# Interface edits in a minibinder against thymidine kinase

The target is thymidine kinase from Betaproteobacteria.

Target sequence: MAKLFWRYGAMAAGKTLALLGVAHNYERLGRAVLIYTAQLDDRYGEGVVGTRLGLQRPARTFTPQTRFEAADIPEGTACVLFDEAQFLTTPQVRELHRIAVLHGVPVICYGLRTDFQGNGFEGAAALGLLADQIEELKTVCGCGRKASFNVRMDAEGRRVREGEQVSIGGDAQYHAACPYSFYTEQCKP

Starting binder sequence: GPYEEFMEKIVKIYLKMLAKGNIEAIDKFFAAIRPMQSDGGYEVMTEEEMQAFLDELEEILNN

Every structure and binding outcome described here comes from computation, not experiment.

## Step 1. E8R, I10V and F30M

Together, E8R, I10V and F30M are predicted to diminish binding, so the starting design remains the template, the best design so far. Binder F30, on helix 2, rests against target L20, G21 and H24, whereas I10 only grazes target L17 and E8 has no stable partner. The variant cannot be placed reliably, leaving the lost aromatic ring a plausible but unproven cause.

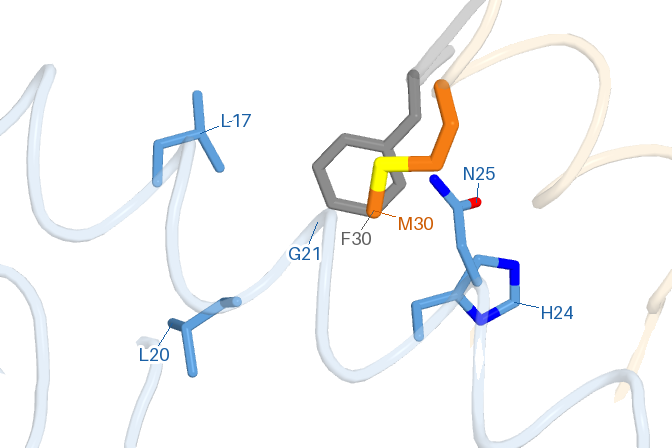
F30M beside target L20, G21 and H24, with the old side chain gray, the new one orange and target residues blue. Each close-up shows one of several predicted models, with close polar atoms joined by dashes; the text counts only contacts that most of the models share.

## Step 2. V11M, L15N and F30L

With V11M, L15N and F30L, computed binding goes down, and the template stands. On binder helix 1, V11 meets target L53 and L55, and L15 meets target G54 and L55. The new contacts are uncertain, but a polar asparagine beside leucine, or a smaller residue at position 30, could weaken hydrophobic packing.

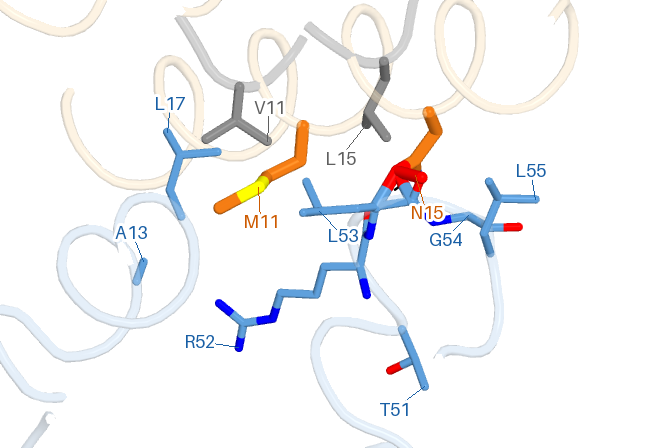
V11M and L15N near target L53, G54 and L55.

## Step 3. E43R

E43R leaves computed binding essentially unchanged and is not adopted. The binder's loop glutamate only brushes target K138 and V140. Although the variant's placement is unresolved, tolerance of a charge reversal suggests a peripheral position.

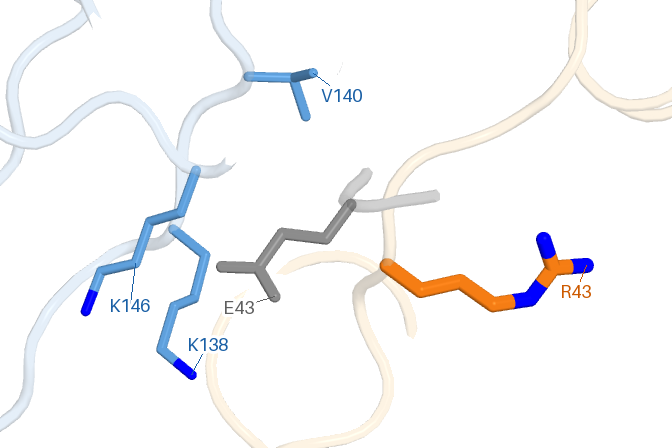
E43R overlaid on the template's pose, near target K138, V140 and K146.

## Step 4. L18V

L18V makes no appreciable difference to predicted binding, and the template keeps leucine. This helix 1 residue has only marginal contact with target L55, so shortening it probably sacrifices little, though the valine's own contacts are uncertain.

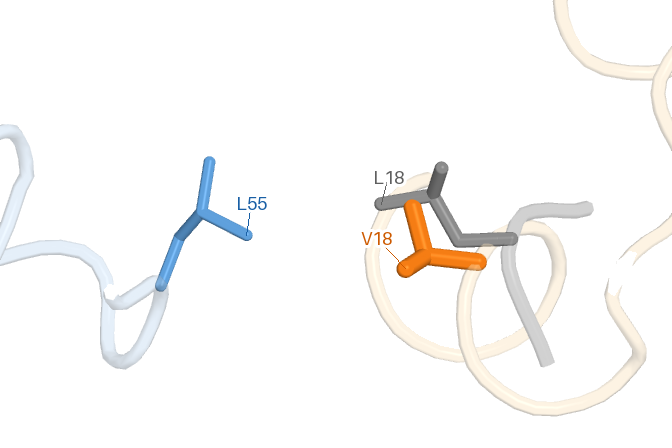
L18V beside target L55.

## Step 5. Y3W and F30E

The pair Y3W and F30E is predicted to diminish binding and is dropped. Binder Y3 lies against target V140, and F30 covers target L20, G21 and H24. No dependable pose emerges for the variant. Every replacement of F30 accompanies a decline, which suggests that this patch prefers phenylalanine, although none is tested alone.

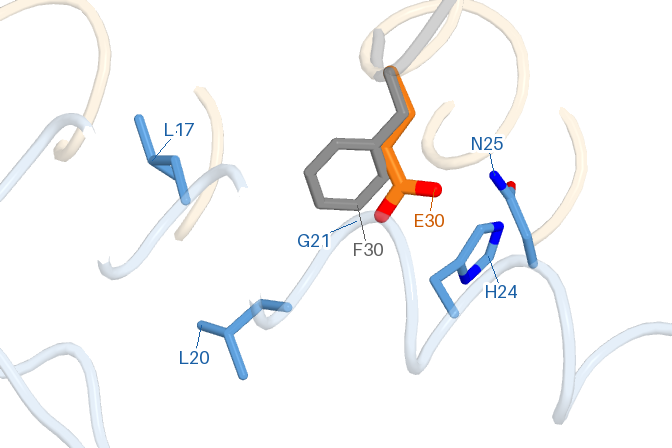
F30E overlaid on the template's pose, near target L20, G21 and H24.

## Step 6. E4G

After E4G, computed binding goes down, so glutamate stays. Binder E4 lightly touches target H175 and A176, too little to explain the result, and the variant's pose is uncertain. Glycine's flexibility may destabilize the start of helix 1.

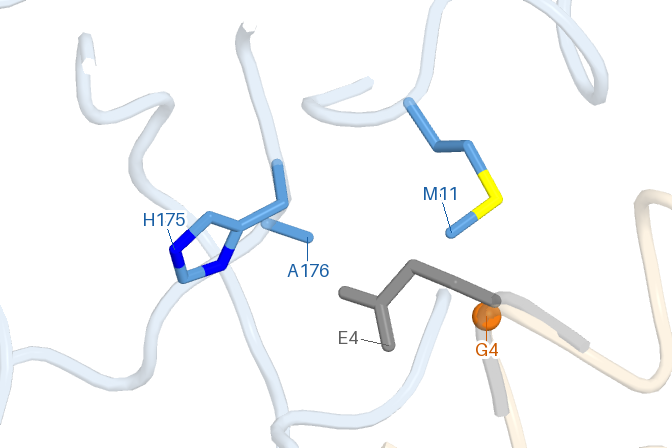
E4G near target M11, H175 and A176.

## Step 7. G1N and M17I

G1N with M17I is predicted to boost binding, and both edits enter the template. The binder's terminal glycine has no stable partner, whereas asparagine hydrogen-bonds to the backbone of target V140. Nearby, binder Y3 gains packing against target T139, and binder E4 a hydrogen bond to target H175. Position 17 makes no lasting contact in either form, so a better anchored N-terminus is the likelier explanation, though the edits are not separated.

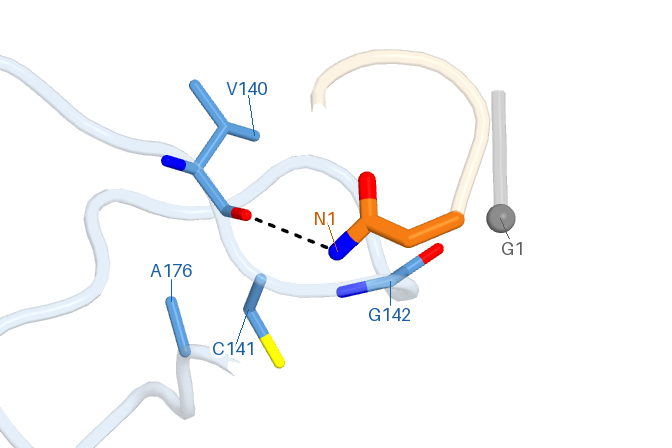
G1N near target V140, C141, G142 and A176.

## Step 8. Q37L

Computed binding goes up with Q37L, which is carried forward. The glutamine on binder helix 2 hydrogen-bonds to the backbone of target A13 and G14. Leucine gives up those bonds and nestles against target G14 and A18, while the main-chain hydrogen bond with target K138 persists. These small target residues appear to leave a surface better served by a nonpolar side chain than by an amide.

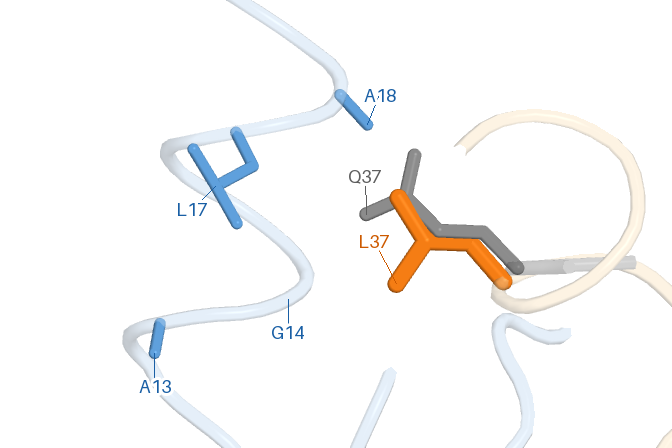
Q37L beside target A13, G14, L17 and A18.

## Step 9. I26L

I26L is predicted to boost binding and joins the template. Both isomers lean on target H24 from binder helix 2, so the contacts do not explain the gain. Leucine's greater helix propensity may contribute.

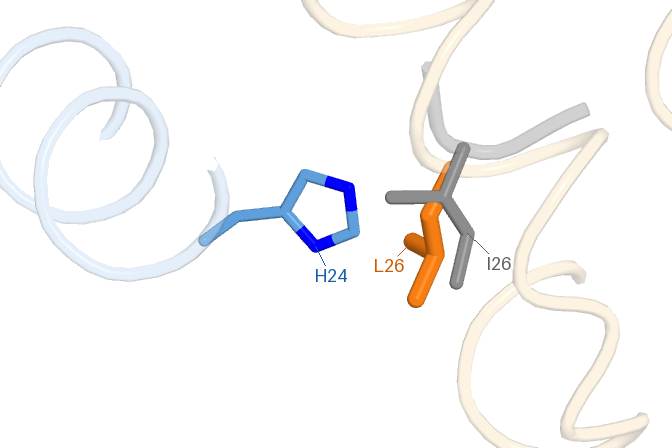
I26L beside target H24.

## Step 10. E4D

With E4D, computed binding goes down, and the edit is discarded. Binder E4 both hydrogen-bonds to target H175 and packs against it. Aspartate keeps the charge and the bond but loses the packing, which suggests that glutamate's extra methylene matters. A hydrogen bond gained between binder S38 and target E135 does not make up the difference.

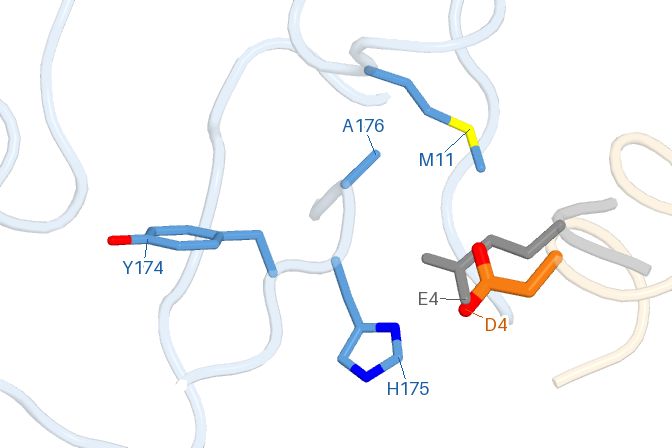
E4D near target M11, Y174, H175 and A176.

## Step 11. M45D

M45D is predicted to boost binding and becomes part of the template. The methionine in this binder loop has no steady partner, whereas aspartate forms a salt bridge with target K138, a likely source of the gain.

Other contacts shift too. Binder V11 and I33 pick up target L17 as F29 leaves it, and binder N1 bonds to the target V140 backbone. Binder L37 and V44 lose their packing against target G14 and G144, respectively.

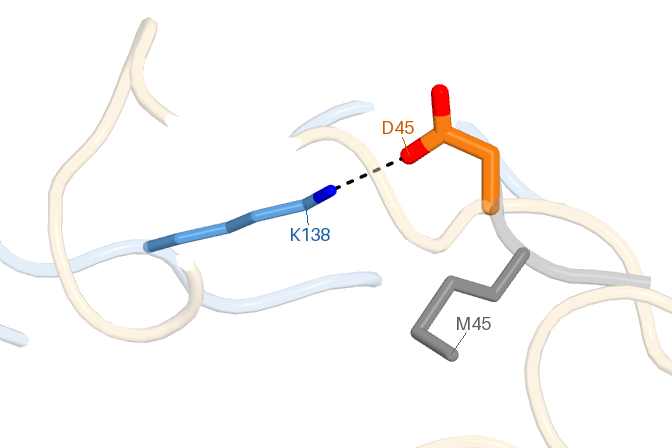
M45D beside target K138.

## Step 12. N22D and R34F

When N22D and R34F are combined, computed binding goes down, and neither is kept. Binder loop position 22 has no stable contact before or after. On helix 2, R34 forms a salt bridge with target E135, despite lying near the positive target R7. Phenylalanine instead packs against target A18, G21 and V22. Binder I33 and L37 also lose target L17, and binder D39 loses its packing on target E136. The new nonpolar contacts seem a poor exchange.

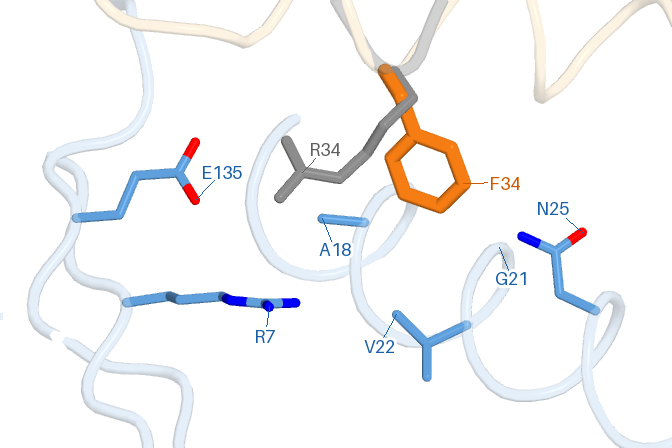
R34F among target R7, A18, G21, V22 and E135.

## Step 13. R34F and E58I

R34F paired with E58I is also predicted to diminish binding, leaving the template intact. Position 58, on binder helix 3, engages the target in neither form. F34 makes the same trade of salt bridge for packing, and binder V11, I33 and L37 all lose target L17. Two declines with different companion edits point to R34F as the probable cause.

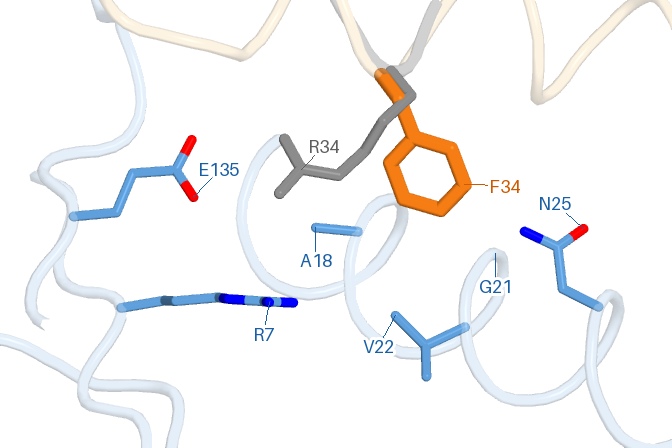
R34F near target R7, A18, G21, V22 and E135.

## Step 14. I10V, L18K and E43P

With I10V, L18K and E43P, computed binding goes up, and all three pass into the template. On binder helix 1, position 10 still skims target L17, and position 18 has no steady contact either way. In the loop, proline gives up the salt bridge that E43 by now makes with target K138.

Binder V11, F29 and L37 gain packing against target L55, L17 and G14, respectively. Meanwhile, binder N1 loosens from target V140 and G142, and binder E4 loses a bond to the target A176 backbone. The edited residues' own contacts do not account for the gain. The helices may seat better, but no single edit can be credited.

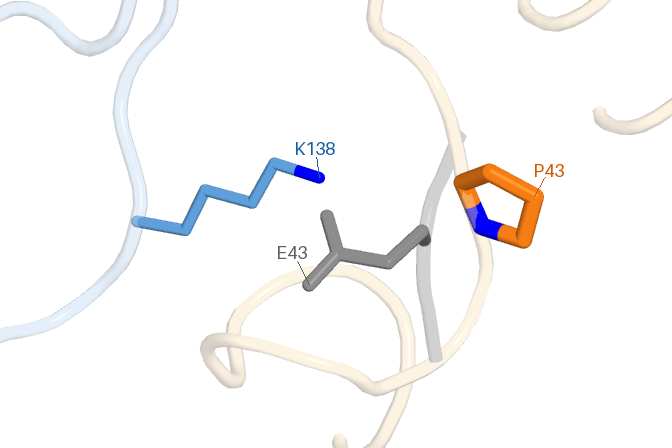
E43P beside target K138.

## Step 15. N1Q, E4Q and V44E

The combination of N1Q, E4Q and V44E is predicted to diminish binding and is set aside. Binder Q1 reaches target H175, and Q4 still lies against that histidine but loses both the hydrogen bond to it and the packing against target M11. Loop position 44 loses its faint contact with target K138 and V140.

Binder Y3 also leaves target M11 and T139, while binder V11 gains target L17 and binder Y42 gains target K138. The losses around positions 3 and 4 may outweigh these gains, though the edits' effects cannot be disentangled.

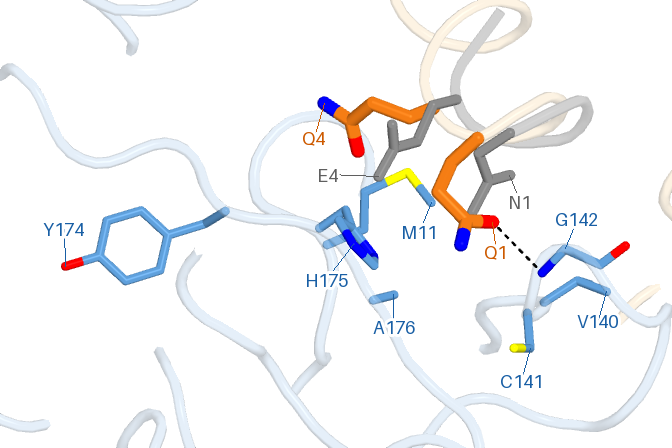
E4Q and N1Q near target M11, V140 and H175.

## The final design and what the predictions favor

The best design is the template from step 14, with predicted binding far above that of the start and a confidently modelled interface. It carries G1N, I10V, M17I, L18K, I26L, Q37L, E43P and M45D.

Final binder sequence: NPYEEFMEKVVKIYLKIKAKGNIEALDKFFAAIRPMLSDGGYPVDTEEEMQAFLDELEEILNN

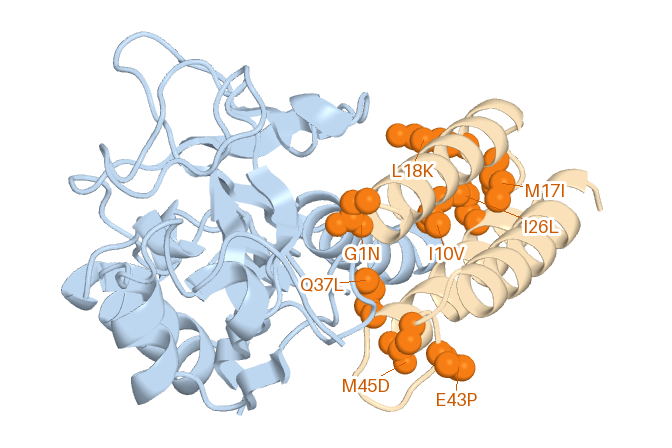
The final complex, with the target pale blue, the binder pale orange and side chains that differ from the start as orange spheres.

The predictions favor a largely hydrophobic face built from two binder helices. On helix 1, aromatic Y3 covers target M11, T139 and V140, and M7 meets target M11 and A13. Binder V11, Y14 and L15 gather around target L55. On helix 2, F29 and I33 cover target L17, and F30 spans target L20, G21 and H24. Leucine is preferred at binder position 26, against target H24, and at position 37, against target G14 and A18.

Around this face, the models favor charged side chains with specific partners. Binder E4 has the length to both pack against and bond to target H175. Binder D27, D39 and D45 pair with target R28, K146 and K138, respectively, and binder R34 pairs with target E135.

The predictions argue against shortening E4 and, on the evidence of combined edits, against replacing F30 or exchanging R34 for phenylalanine. Binder positions 18 and 43 appear more tolerant of change.